# Editing a minibinder against RlpA

The binder covers a surface of the endolytic peptidoglycan transglycosylase RlpA, from Acetobacteraceae, where a short helix, strands and loops present aromatic rings flanked by arginines. Every structure and binding effect described here is a computational prediction, not a measurement.

Target sequence (possibly one domain of the protein): MGATGPEWVRPAGSPQTGKASYYGPQFTGRRMANGRRFNPHAAVVAHRTLPLGTTVLVRNLGNGRATTATVEDRGPFIHGRILDLSPRLAAHLGMVRQGVAPVEVMPVELAEAPEPAGAGGLTPSEGAAPR

Starting 94-residue minibinder: SDKVLEELYKYFKDNGLSEKDIKRAKKELEKASKSKNFKSKLISMLKKYAKQTGLKPNKLFGGITEEDVENMTEEELKYNFAKLKLFMIQYENQ

Computed backbone of the complex, before any changes:
């Protein structure tokens, strides 16, 4: 499994697979679909249809690296492309040289931290993983 | 579709392009979309924009290749042509 994102992410939608690329410098400072300006150092992605504000887990299928990001923009509008990454995310996912990489994108939610095992009298089980 | 194109035009208007510039882009799209050379016109514009800006092809719009253009639907062609033309107009205005 080995995801690089938070251990507390929970699937919130179906995964999609396709190709991803990343924003070129001509987009720096331009307004995104959510009205905010594009910052190449932020954990931002573009997606055609996912609601703006959606948190996604993005995995580079070529090397297994993964990270979380927020959908803040629309696009890409190129056949076979499903996601555009900020340059920061492209670096984290190890795909800067390639420019285009196969990815899986899945909507997620941050889960609440697990409740401590054994709250109350009888513990159902010790087996809880270290926090 | 026409909704996606209208959103694109609104985006550029909100980012400083005049109504005159928007109308120019719409007219050029209409003319190009009726041409038998629509795909090759898009490819030529990509090369021209890359040369004008000094941007490497693999950094321009996610590295659109000739293969990508050949595989675009008509709706994708219209969108990407309009988008590129609007960026070119904006670049000329600087």
């Amino acid at each position: 499994m080995g995801a690089t994102g938070p251990e507390w992410v929970r699937p919130a939608g179906s995964p999609q697979t396709g190709k991803a690329s990343y924003y070129g410098p001509q987009f720096t400072g331009r307004r995104m679909a959510n009205g905010r300006r594009f910052n190449p150092h932020a954990a931002v992605v573009a997606h055609r249809t996912l609601p703006l504000g959606t948190t996604v887990l993005v995995r580079n299928l070529g090397n297994g690296r993964a990270t979380t990001a927020t959908v803040e923009d629309r696009g890409p509008f190129i056949h076979g492309r499903i996601l555009d990454l900020s340059p920061r995310l492209a670096a984290h996912l190890g795909m800067v040289r390639q420019g285009v990489a196969p990815v899986e994108v899945m909507p997620v939610e941050l889960a609440e931290a697990p409740e401590p095992a054994g709250a109350g009298g009888l513990t159902p089980s010790e087996g809880a993983a270290p926090r | 579709s026409d909704k996606v194109l209208e959103e694109l035009y609104k985006y550029f208007k909100d980012n400083g392009l005049s109504e005159k510039d928007i109308k120019r882009a719409k007219k050029e799209l209409e003319k190009a979309s009726k041409s038998k050379n629509f795909k090759s016109k898009l490819i030529s514009m990509l090369k021209k924009y890359a040369k004008q800006t000094g941007l490497k092809p693999n950094k321009l719009f996610g590295g659109i290749t000739e293969e990508d253009v050949e595989n675009m639907t008509e709706e994708e062609l219209k969108y990407n042509f309009a988008k590129l033309k609007l960026f070119m107009i904006q670049y000329e205005n600087q």

Each candidate is made from, and compared with, the baseline, the best design so far. Residues belong to the binder unless marked as the target's.

## Y11->W + K59->Y + E76->I

Y11 lies against target R30 and R31, hydrogen-bonding to the latter's backbone, and K59 hydrogen-bonds to target Y22. E76, in helix 5, forms a salt bridge with target R48, contacts target I78 and H79, and hydrogen-bonds to the H79 backbone. The calculation disfavors this candidate and cannot place it reliably. Isoleucine's inability to replace those polar bonds is one possible cause.

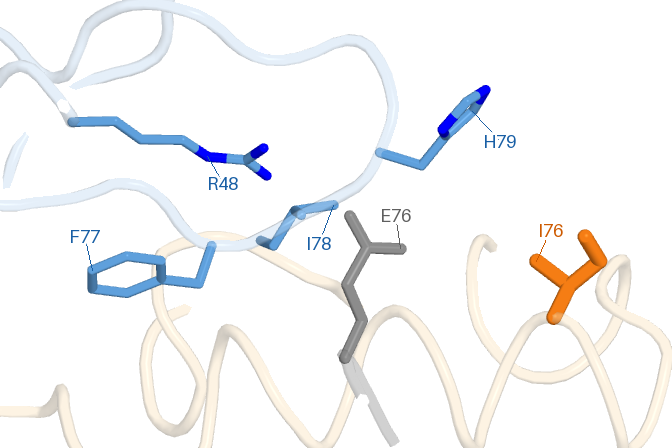
E76->I laid onto the baseline pose near target R48, F77, I78 and H79, with the old side chain gray, the new one orange and target residues blue. In every panel, a dashed line is a polar contact in that particular model; the text goes by what most predictions agree on, which may be fewer bonds.

## K59->E + E76->A

These edits replace the partners of target Y22 and R48. The candidate is a poorer predicted binder, with an uncertain pose. Alanine lacks both the charge and the reach of E76, though the charge reversal at 59 could also contribute.

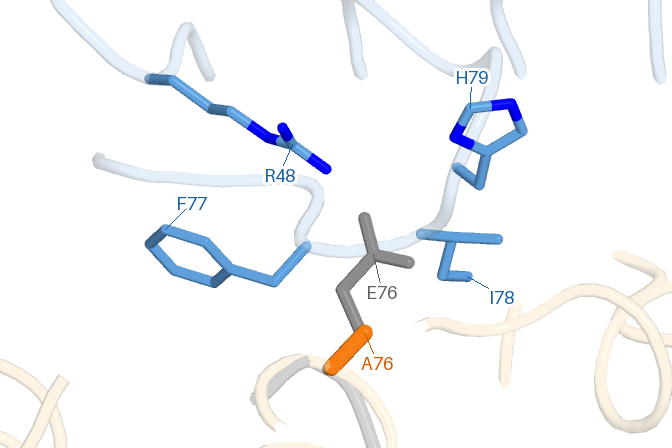
E76->A on the baseline pose, near target R48, I78 and H79.

## L60->V + E76->F + Q90->D

L60 grazes target Q26, E76 pairs with target R48, and Q90 hydrogen-bonds to target R30. The set is disfavored by the calculation, and no dependable complex emerges. Phenylalanine may fit poorly in a site offering polar partners.

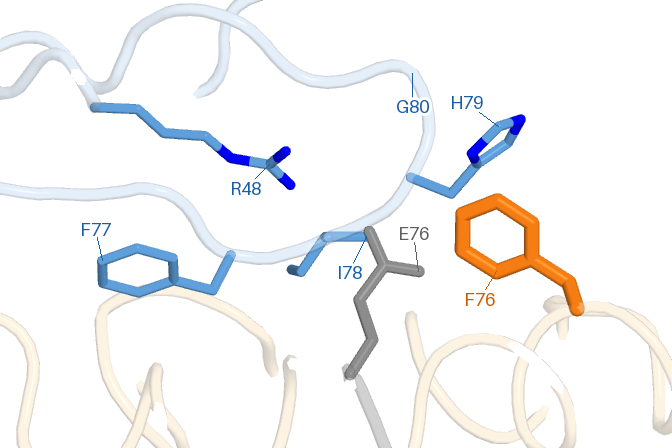
E76->F on the baseline pose, near target R48, F77, I78 and H79.

## N15->W + I64->Y

N15, in helix 1, brushes target R30 and R31, while loop residue I64 rests on target I78. Predicted binding is poorer and the placement unresolved. Either large ring might crowd the interface.

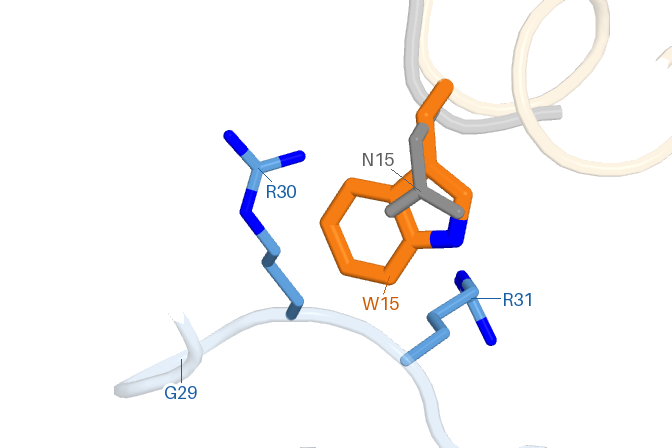
N15->W on the baseline pose, near target G29, R30 and R31.

## F12->I + N71->D + Y79->Q

F12 and N71 only skim target R30 and H79, respectively, whereas Y79 leans on target F77. The calculation disfavors the combination and settles on no pose. Losing the contact between aromatic rings is a plausible cost.

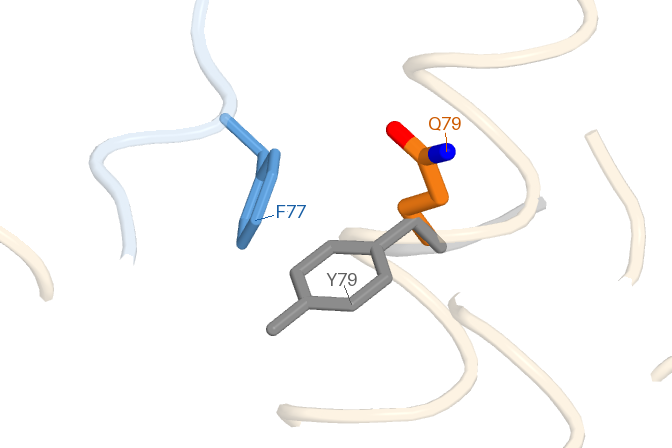
Y79->Q on the baseline pose, beside target F77.

## Y79->T + Q90->N

Both edits shorten helix 5 side chains, which meet target F77 and R30, respectively. The result is a poorer predicted binder without a trustworthy pose. The replacements may fall short of those partners.

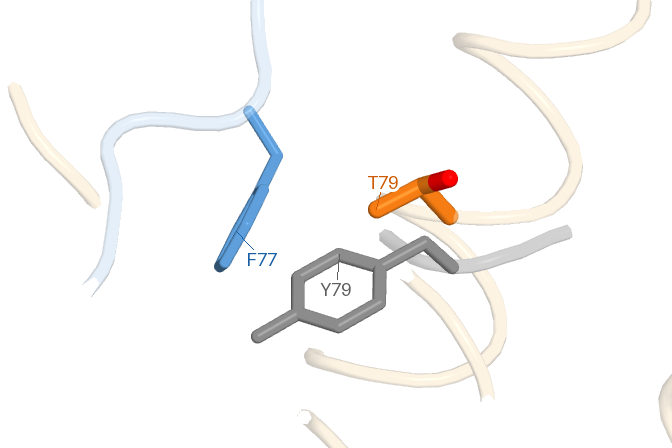
Y79->T beside target F77.

## N80->I + K83->W

N80 hydrogen-bonds to the backbone of target F77; K83 has no lasting contact. This pair is disfavored by the calculation, its docking uncertain. Isoleucine cannot supply that bond, and tryptophan may add more bulk than fits.

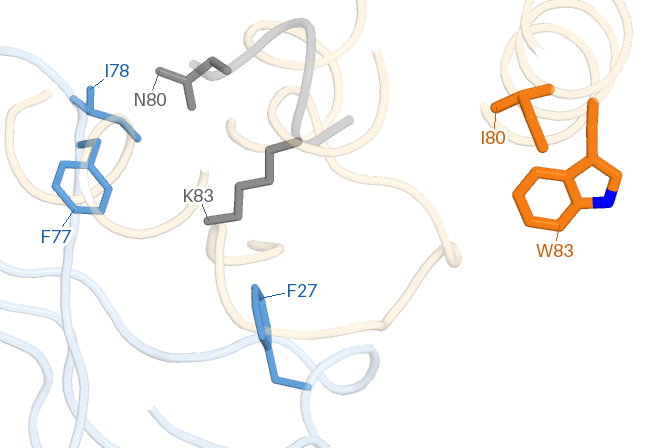
N80->I + K83->W on the baseline pose, near target F27, F77 and I78.

## Y49->H + G62->S + Y79->F

Y49 lightly touches target Q26, the G62 backbone hydrogen-bonds to target R81, and Y79 contacts target F77. The candidate is a poorer predicted binder and is not reliably placed. Phenylalanine keeps the ring at 79, so suspicion might fall on the loop, which could need glycine's flexibility.

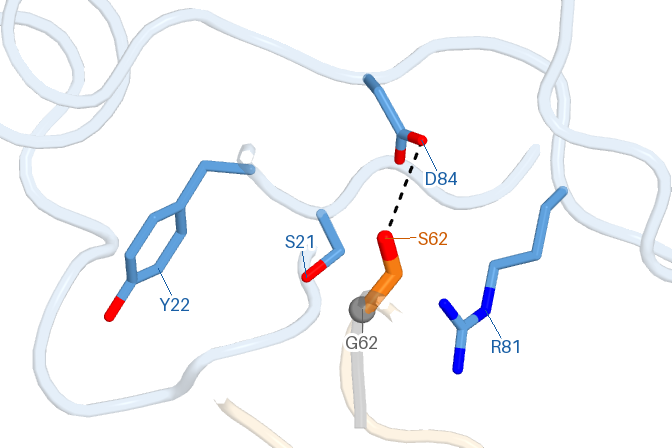
G62->S near target S21, Y22, R81 and D84.

## Y11->F + E76->D

Y11 meets target R30 and R31, and E76 reaches target R48 and H79. The calculation disfavors these conservative edits, leaving the pose in doubt. Ring and charge both survive, suggesting that the tyrosine hydroxyl, the glutamate's length or both matter.

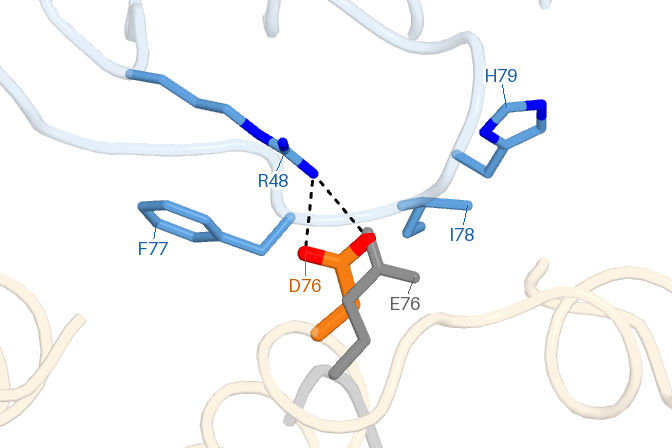
E76->D near target R48, F77, I78 and H79.

## F61->S + N80->K

F61 sits against target F27, and N80 bonds to the target F77 backbone. A poorer predicted binder results, with no credible docking. Serine gives up hydrophobic contact, and lysine brings positive charge toward an arginine-rich surface; either could hurt.

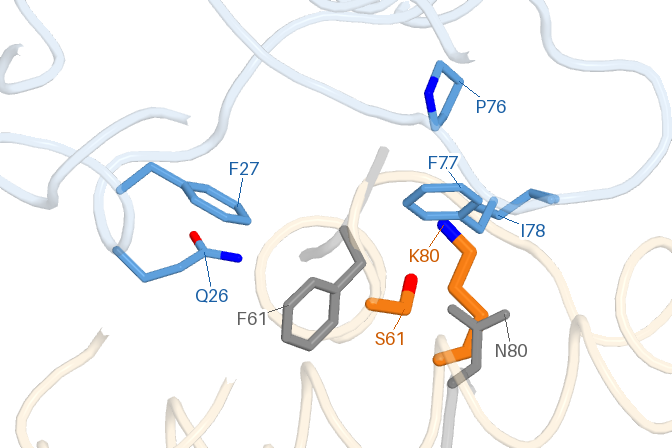
F61->S + N80->K on the baseline pose, near target Q26, F27, F77 and I78.

## L60->A + E76->L + Q90->A

The original residues meet target Q26 (marginally), R48 and R30, respectively. The candidate is disfavored by the calculation, and its position remains undetermined. Removing polar partners from both arginines is a likely reason.

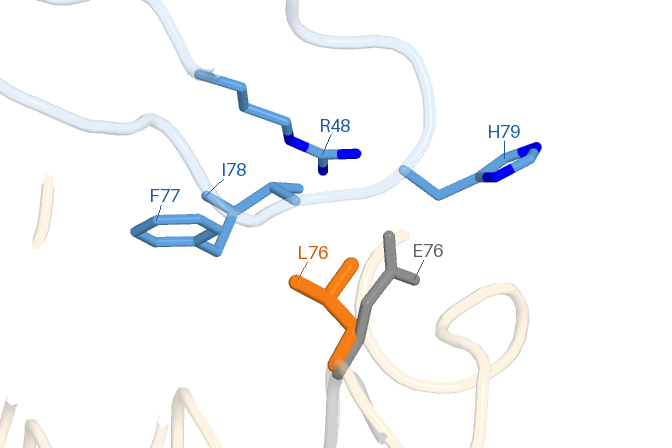
E76->L on the baseline pose, near target R48, I78 and H79.

## E7->I + Y9->E

Neither helix 1 residue makes a persistent target contact. The candidate is a better predicted binder and becomes the baseline. I7 now lies against target R74, E9 makes no steady contact, and Y11 loses its packing against target R31. Isoleucine plausibly suits the hydrocarbon stem of arginine, although the two edits are not tested separately.

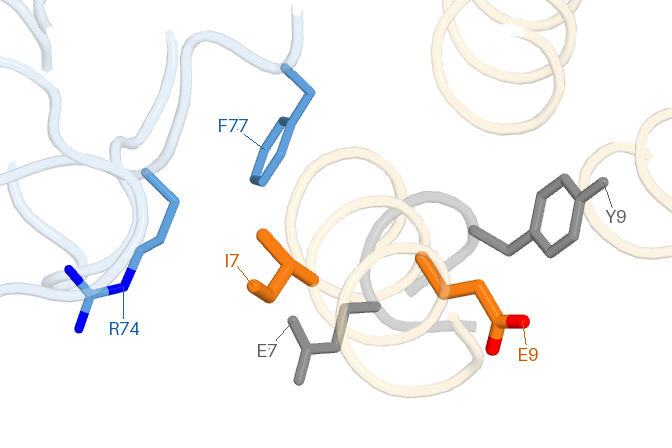
E7->I + Y9->E with target R74 and F77.

## K10->Q + K59->E + N71->D

K10 has no steady partner, K59 hydrogen-bonds to target Y22, and N71 skims target H79. Predicted binding is essentially unchanged, so the baseline stays.

E59 trades the Y22 bond for contact with target G24 and P25 and a backbone hydrogen bond to target Q26, while Q10 and D71 behave like their predecessors. Y11 regains target R31 and N58 bonds to the target R97 backbone, but E76 loses its salt bridge. Gains and losses may cancel. Tolerance of E59 here hints that E76->A drove the earlier K59->E + E76->A result, though the baselines differ.

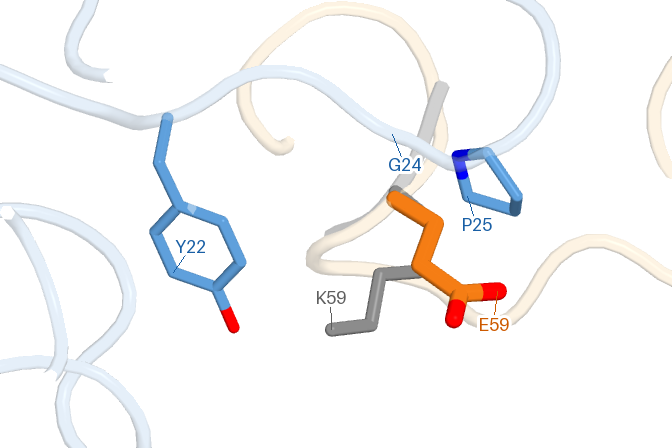
K59->E near target Y22, G24 and P25.

## E28->M + L55->M + K83->V

Loop residue L55 contacts target P25 and Q26; E28 and K83 have no regular partners. The calculation strongly favors this candidate, which becomes the baseline.

M55 keeps the same partners, and neither M28 nor V83 gains any. Helix 1 contacts shift: I7 reaches target F77 and K10 hydrogen-bonds to the target A33 backbone, while Y11 and N15 no longer press on target R30. Contacts at the edited sites do not explain so large a gain; an indirect effect on the binder's fold or seating is possible.

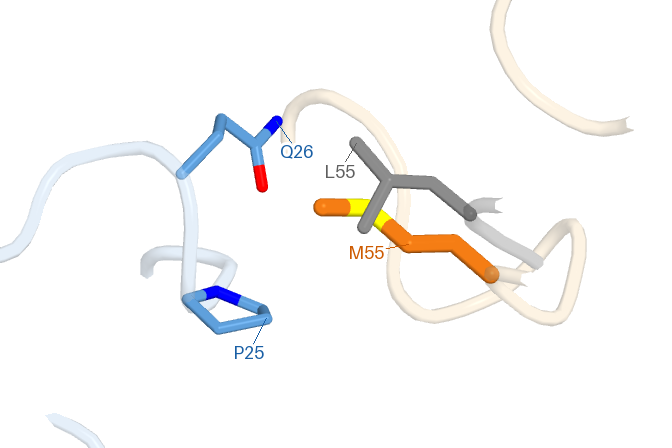
L55->M with target P25 and Q26.

## Y11->D + G63->E + E76->F

Y11 now only brushes target F27, R30 and R31. The G63 backbone bonds to target R81, and E76 engages target R48, F77, I78 and H79. The candidate is a much poorer predicted binder, with no reliable pose. Lost polar bonds at 76 and a less flexible loop are both plausible causes.

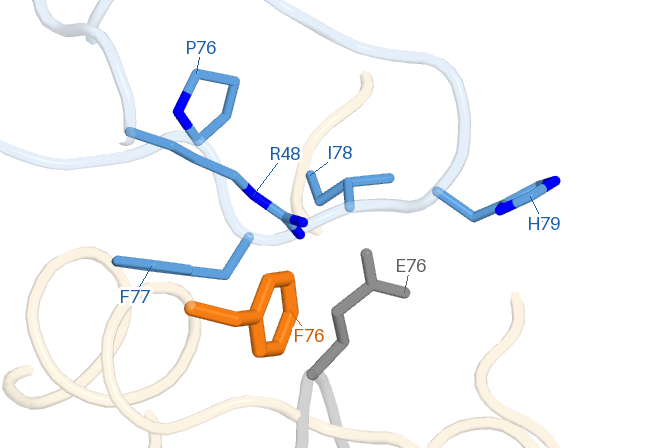
E76->F on the baseline pose, near target R48, F77, I78 and H79.

## K26->M + Y91->D

Neither residue, in helices 2 and 5 respectively, steadily contacts the target. The calculation disfavors the pair. D91 forms a salt bridge with target R30, M26 finds no partner, and D14 loses contact with target R31. An exposed salt bridge may be worth too little to offset changes elsewhere.

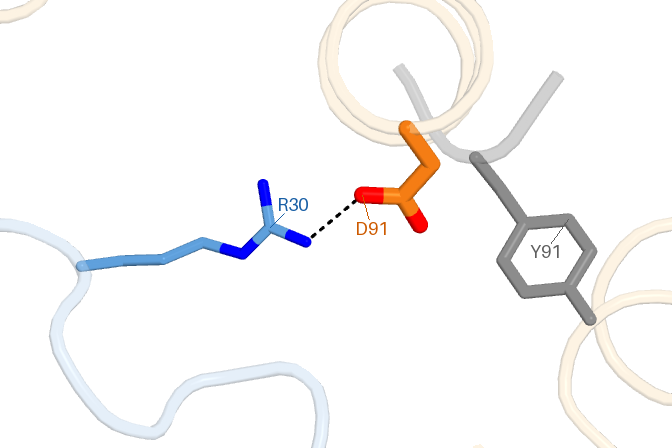
Y91->D beside target R30.

## What this target wants from a binder

The best design carries E7->I + Y9->E + E28->M + L55->M + K83->V. It is a far better predicted binder than the start, with a confidently modelled interface.

Final sequence: SDKVLEILEKYFKDNGLSEKDIKRAKKMLEKASKSKNFKSKLISMLKKYAKQTGMKPNKLFGGITEEDVENMTEEELKYNFAVLKLFMIQYENQ

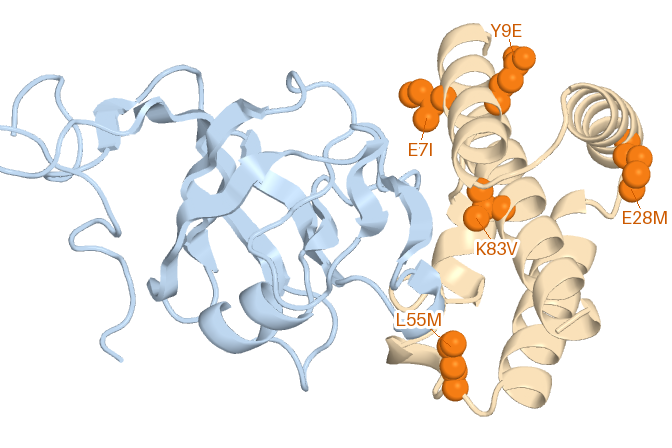
The final complex, with the target pale blue, the binder pale orange and side chains that differ from the start as orange spheres.

The predictions favor hydrophobic side chains over the target's rings and nonpolar patches: I7 and Y79 on target F77, F61 and F87 on target F27, M55 on target P25, and I64 on target I78.

They also favor keeping the surrounding polar partners: E76 for target R48 and H79, N80 for the target F77 backbone, Q90 for target R30, and D68 with the G62 and G63 backbones for target R81. Helix 1 adds bonds from K10 and N15 to the target A33 and R31 backbones. Position 59 appears more tolerant, accepting lysine or glutamate.

The clearest thing to avoid is replacing E76, since every candidate that does so is disfavored, even with aspartate. Changes to Y11, Y79, N80, Q90 or the loop glycines also accompany poorer predictions, and an extra salt bridge is no guarantee of a gain. Because all edits come in groups, these preferences for individual positions remain inferences.